A nanobody against a GNAT family acetyltransferase from Halobacillus

A glutamine projects from a helix of this Halobacillus acetyltransferase, a member of the GNAT family, and offers an amide that can both donate and accept hydrogen bonds. The nanobody considered here covers that helix and the strands beside it. All structures and outcomes that follow come from computation, not from measurement.

Target sequence: MIREAVIDDANNLAELMKTLGYPATENEMRRRLEVILPHNDFKTFVYDSTEGVIGMIGMSFSYAYHTDSPHVRVIAFVVDRKHQGEGVGRLLMKEAEQWSEVKGDKTIQLNSGNRKEREVTHKIYEGFGFVGKATGFYKKL

Starting nanobody, numbered sequentially along the chain rather than by an antibody scheme: QVQLQESGGGLVQAGGSLRLSCAVSGITGRIYNAYWYRQAPGKQRELVAIIYLSGSTAYADSAKGRFTISRDNTKNTVYLQMDNLKPEDTAVYYCNAQVEPEWYWGQGTQVTVSS

The glutamine is target Gln98, which forms hydrogen bonds with binder Tyr35, Tyr37, Asn96 and Trp103. Target Glu95 and Val102 flank it on the helix, while Met1, Ile2, Glu4, Lys43 and Phe45 lie in the strands. The binder has a Gln98 of its own, in CDR3. The starting design serves as the initial running best.

When introduced into this binder, Y35L is predicted to impair binding severely. Tyr35, in CDR1, hydrogen-bonds to target Glu95 and Gln98. Leucine still rests against that glutamine but has no polar group, and the bonds from binder Tyr37 and Asn96 disappear too. The tyrosine probably helps organize the surrounding polar network.

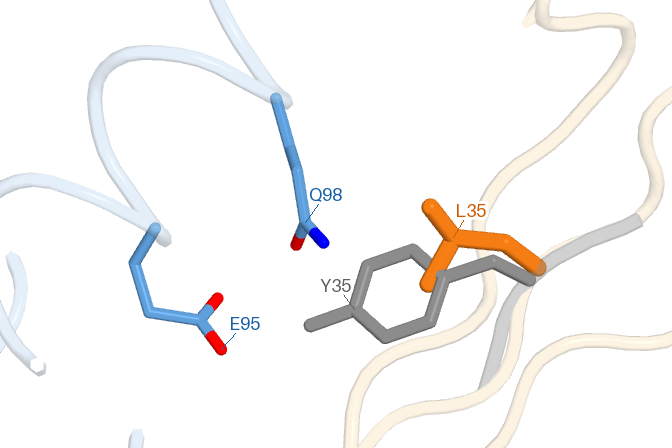
Y35L beside target Glu95 and Gln98, with the old side chain gray, the new one orange and target residues blue. Dashes in these pictures mark polar contacts in a single prediction; the text follows the consensus of the predictions, so the two can differ.

Y52D likely makes a far poorer binder than the running best. Tyr52, in CDR2, lies against target Glu4, Lys43 and Phe45, whereas the mutant has no reliable modelled pose. Aspartate is probably too small to cover this patch, and its charge may repel Glu4.

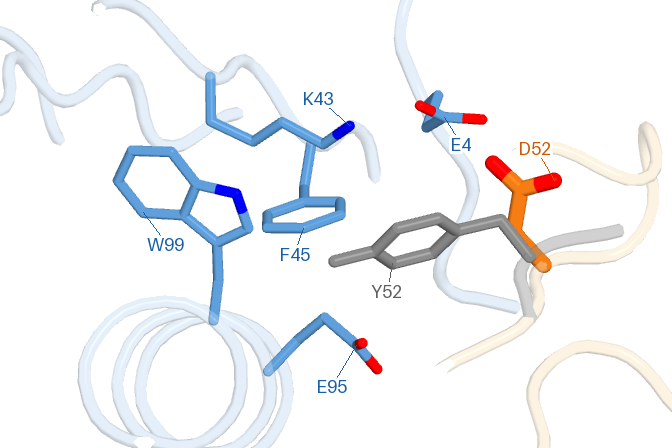
Y52D laid onto the earlier design's pose, near target Glu4, Lys43 and Phe45.

The I50G/Y52K mutant is predicted to bind much less tightly than the running best. Binder Ile50 normally contacts target Val102, so this pair removes a hydrophobic side chain along with the ring at position 52. The mutant cannot be placed with confidence, and neither mutation can be blamed alone.

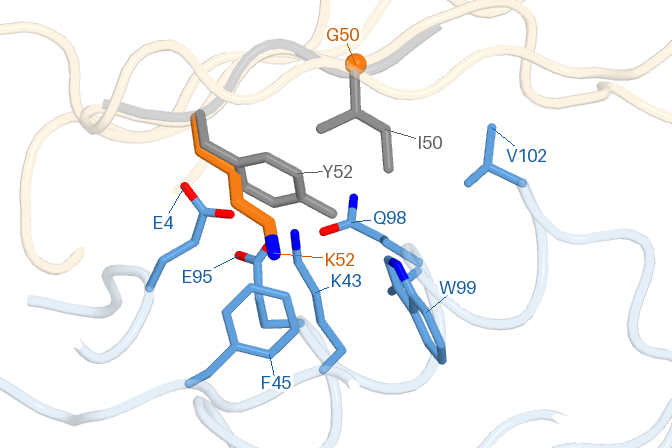
I50G and Y52K laid onto the earlier design's pose, near target Glu4, Lys43, Phe45 and Val102.

Introducing Y32K into CDR1 is expected to weaken binding greatly. Lysine touches target Met1, as the tyrosine does, but the pose shifts. Binder Gln98 loses its contact with Met1 and its bond to the target Ile2 backbone, and the backbone of binder Leu47 releases target Glu101. The long, charged side chain may fit poorly here, though the contacts do not establish why.

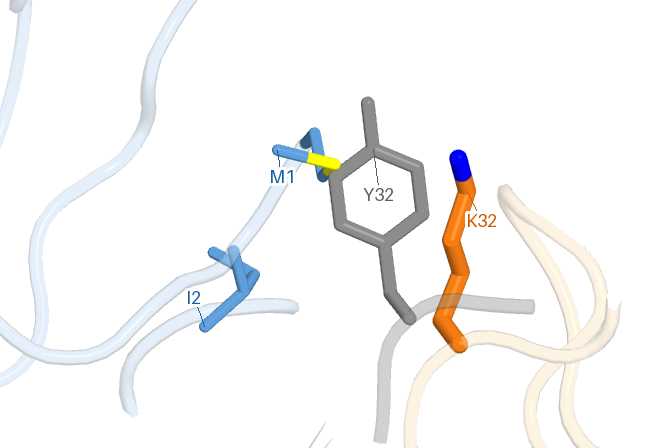
Y32K beside target Met1 and Ile2.

N33E with Y52G likely gives a much poorer binder than the running best. Binder Asn33 hydrogen-bonds to target Glu95 and the Ile2 backbone. Glutamate would set one acid beside another, while glycine removes the ring at position 52. Either could explain why no dependable pose emerges.

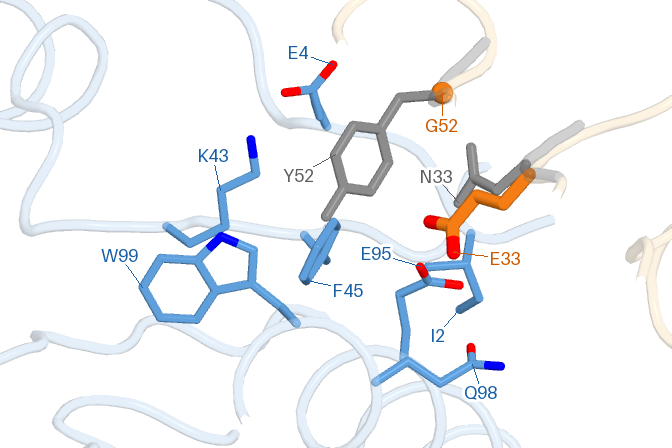
N33E and Y52G laid onto the earlier design's pose, near target Ile2, Glu4, Phe45 and Glu95.

The Y59M mutant is predicted to bind about as tightly as the running best, which stays in place. Both side chains only graze target Val102, which may explain the tolerance at this CDR2 position. Elsewhere, binder Asn96 and Trp103 lose their bonds to target Gln98, while Ile50 and Trp103 find new packing.

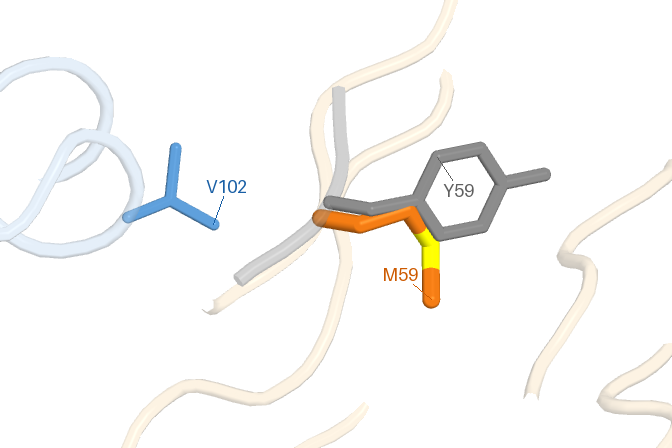
Y59M beside target Val102.

Introduced together, Y52W and E100N have essentially no predicted effect on binding and are not carried forward. Tryptophan covers the same patch as tyrosine, reaches target Trp99 and hydrogen-bonds to target Glu95. In CDR3, however, Asn100 lacks the contact that Glu100 makes with target Met1, and binder Gln98 loses its hydrogen bonds. Gains and losses may cancel, but a large aromatic residue appears to suit position 52.

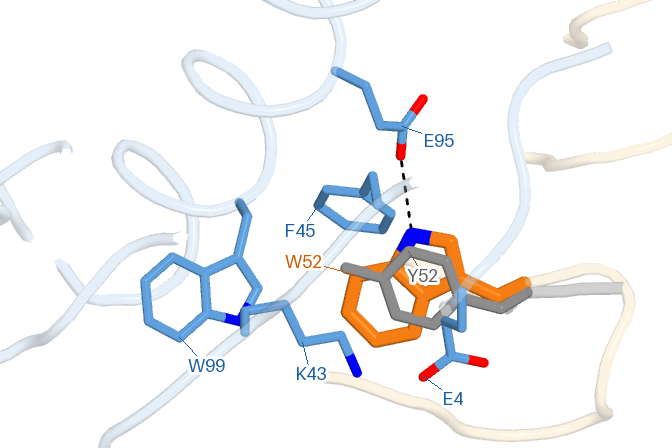
Y52W among target Glu4, Lys43, Phe45, Glu95 and Trp99.

S56P likely yields a far poorer binder than the running best. Ser56, in CDR2, hydrogen-bonds to target Glu4. Proline has neither a hydroxyl nor a backbone NH to donate, and it may distort the loop. The mutant finds no convincing pose.

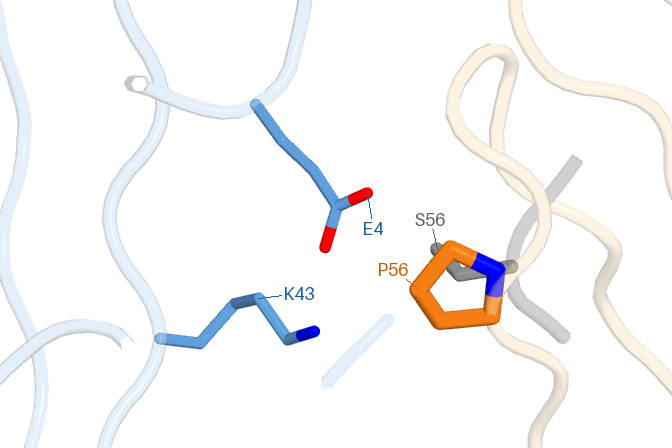
S56P laid onto the earlier design's pose, near target Glu4 and Lys43.

The Y35S mutant is predicted to bind less tightly than the running best. Serine keeps a hydrogen bond to target Gln98 but loses the ring's packing and the bond to Glu95, and binder Asn96 also lets go of the glutamine. The decline is smaller than with leucine, suggesting that a hydroxyl supplies part of what tyrosine provides.

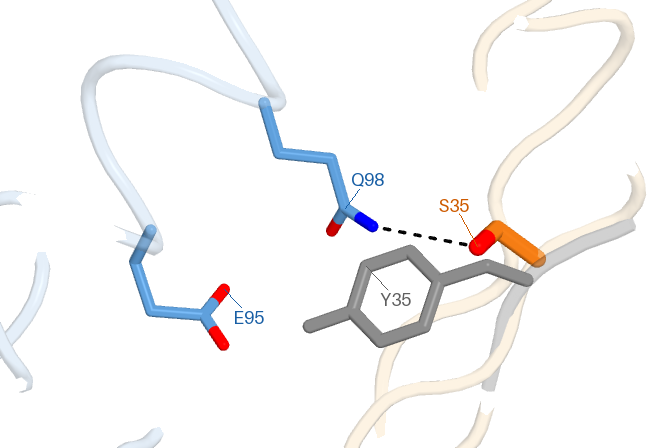
Y35S beside target Glu95 and Gln98.

When placed in this binder, Y35I is expected to impair binding sharply. Isoleucine, like leucine, cannot reproduce the tyrosine's hydrogen bonds to target Glu95 and Gln98, and here the pose itself becomes uncertain. Position 35 seems to need both polarity and reach.

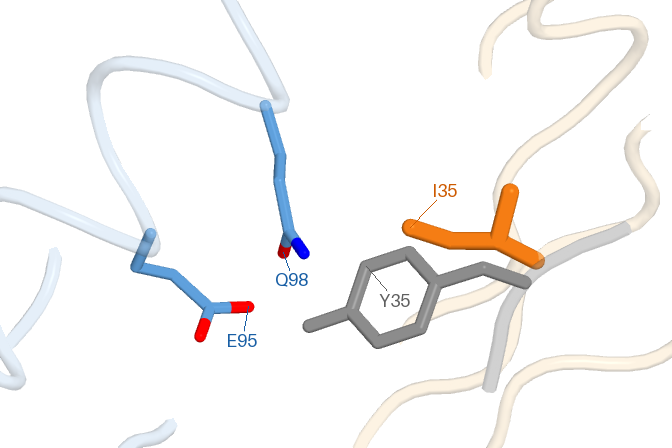
Y35I laid onto the earlier design's pose, near target Glu95 and Gln98.

Y52D with Y59D likely makes a much poorer binder than the running best. Acids replace the ring over target Phe45 and the peripheral ring near Val102, and no trustworthy pose results. Since Y52D does this by itself, the mutant says little about position 59.

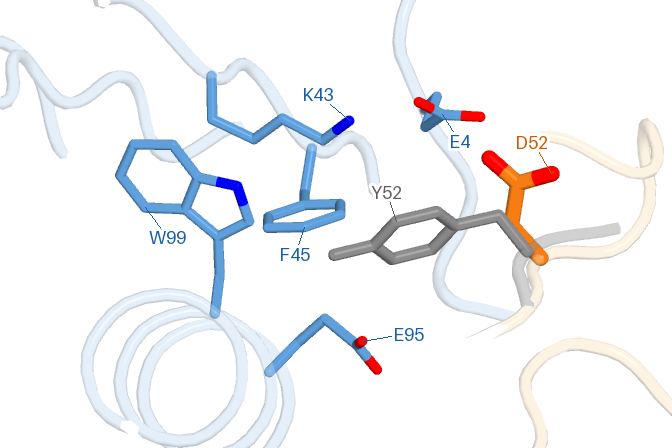
Y52D laid onto the earlier design's pose, near target Glu4, Lys43 and Phe45.

The I50L/S54T mutant is predicted to bind more weakly than the running best. Both CDR2 mutations preserve their local contacts, leucine with target Val102 and threonine with target Glu4. Yet binder Gln98 loses its hold on target Ile2 and Glu95. Altered branching may nudge the fit, although the effect cannot be assigned to either mutation.

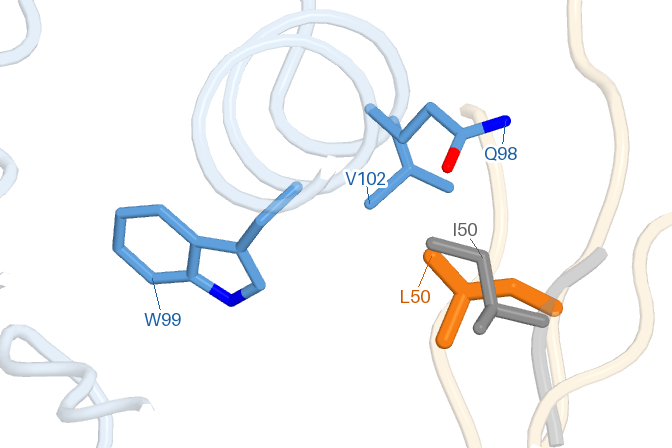
I50L near target Gln98, Trp99 and Val102.

Introducing Q98M and E100V into CDR3 is predicted to impair binding. Both new side chains touch target Met1, but methionine gives up the glutamine's packing on target Ile2 and its hydrogen bonds to that residue's backbone and to Glu95. Nonpolar contact apparently does not compensate, though the mutations are not tested separately.

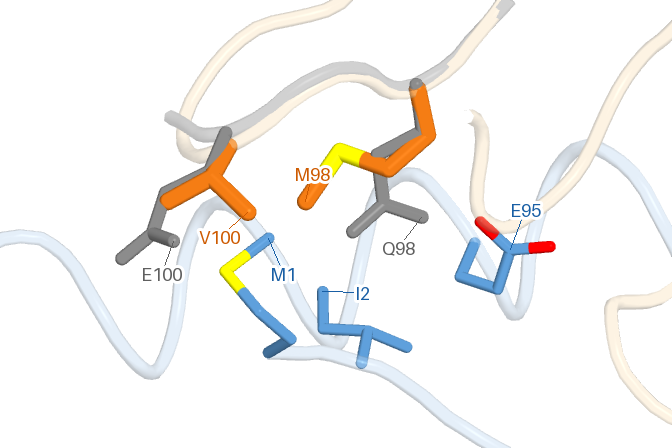
Q98M and E100V beside target Met1, Ile2 and Glu95.

A58D likely makes a better binder than the running best. Ala58, in CDR2, scarcely reaches target Val102. Aspartate presses against that valine, forms a salt bridge with target Lys43 and hydrogen-bonds to target Trp99. The larger side chain seems to occupy unused space with suitable partners nearby. This mutant becomes the running best.

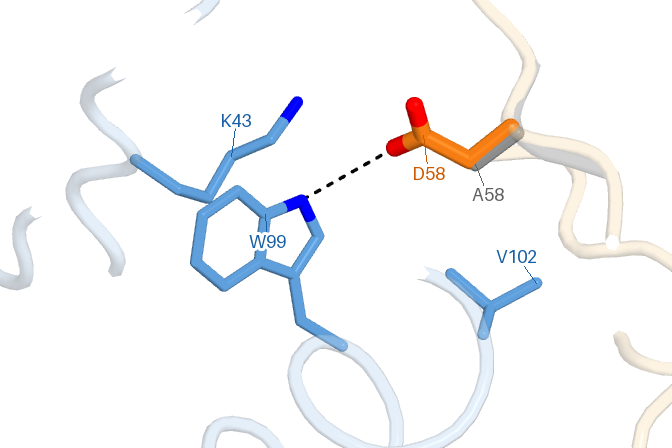
A58D among target Lys43, Trp99 and Val102.

The Y32N/D58V mutant is predicted to bind more tightly than the running best that carries Asp58, and it takes that design's place. Asn32 keeps the contact with target Met1. Val58 gives up the salt bridge and the bond to Trp99 but still packs against Val102, a natural hydrophobic partner. Elsewhere, binder Glu100 gains packing and a hydrogen bond with target Tyr47, and binder Asn33 settles against Glu95, while binder Leu47 and Gln98 lose hydrogen bonds. Neither mutation can take sole credit, but the salt bridge appears dispensable in this setting.

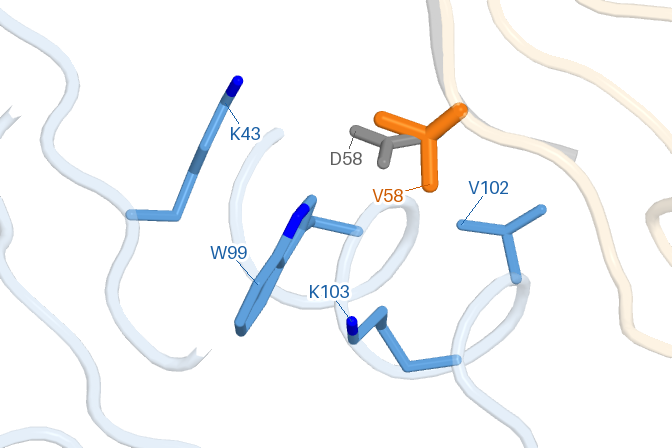
D58V near target Lys43, Trp99, Val102 and Lys103.

The best design overall therefore differs from the start by Y32N and A58V. Its interface is modelled with confidence, and its predicted binding is far better than that of the starting nanobody.

Final sequence: QVQLQESGGGLVQAGGSLRLSCAVSGITGRINNAYWYRQAPGKQRELVAIIYLSGSTVYADSAKGRFTISRDNTKNTVYLQMDNLKPEDTAVYYCNAQVEPEWYWGQGTQVTVSS

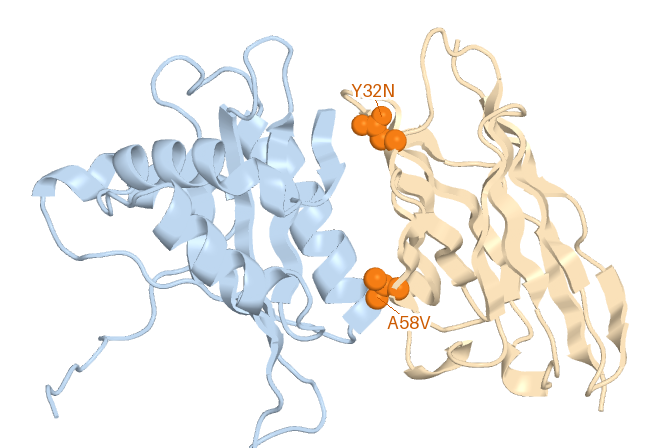
The final complex, with the target pale blue, the binder pale orange and side chains that differ from the start shown as orange spheres.

The predictions favor a binder that surrounds target Gln98 with hydrogen-bonding groups: Tyr35, which also reaches Glu95 alongside Asn33, together with Tyr37, Asn96 and Trp103. They favor a large aromatic residue at binder position 52 over target Lys43 and Phe45, and the final design keeps serines at 54 and 56 for target Glu4. Target Val102 is best covered by binder Ile50 and a residue larger than alanine at 58, either aspartate or, together with Asn32, valine. Binder Glu100 can extend the interface to target Tyr47, and position 59 tolerates methionine. The predictions argue against aliphatic residues or serine at 35, aspartate or other losses of the ring at 52, lysine at 32, proline at 56, and nonpolar replacements at binder positions 98 and 100 together.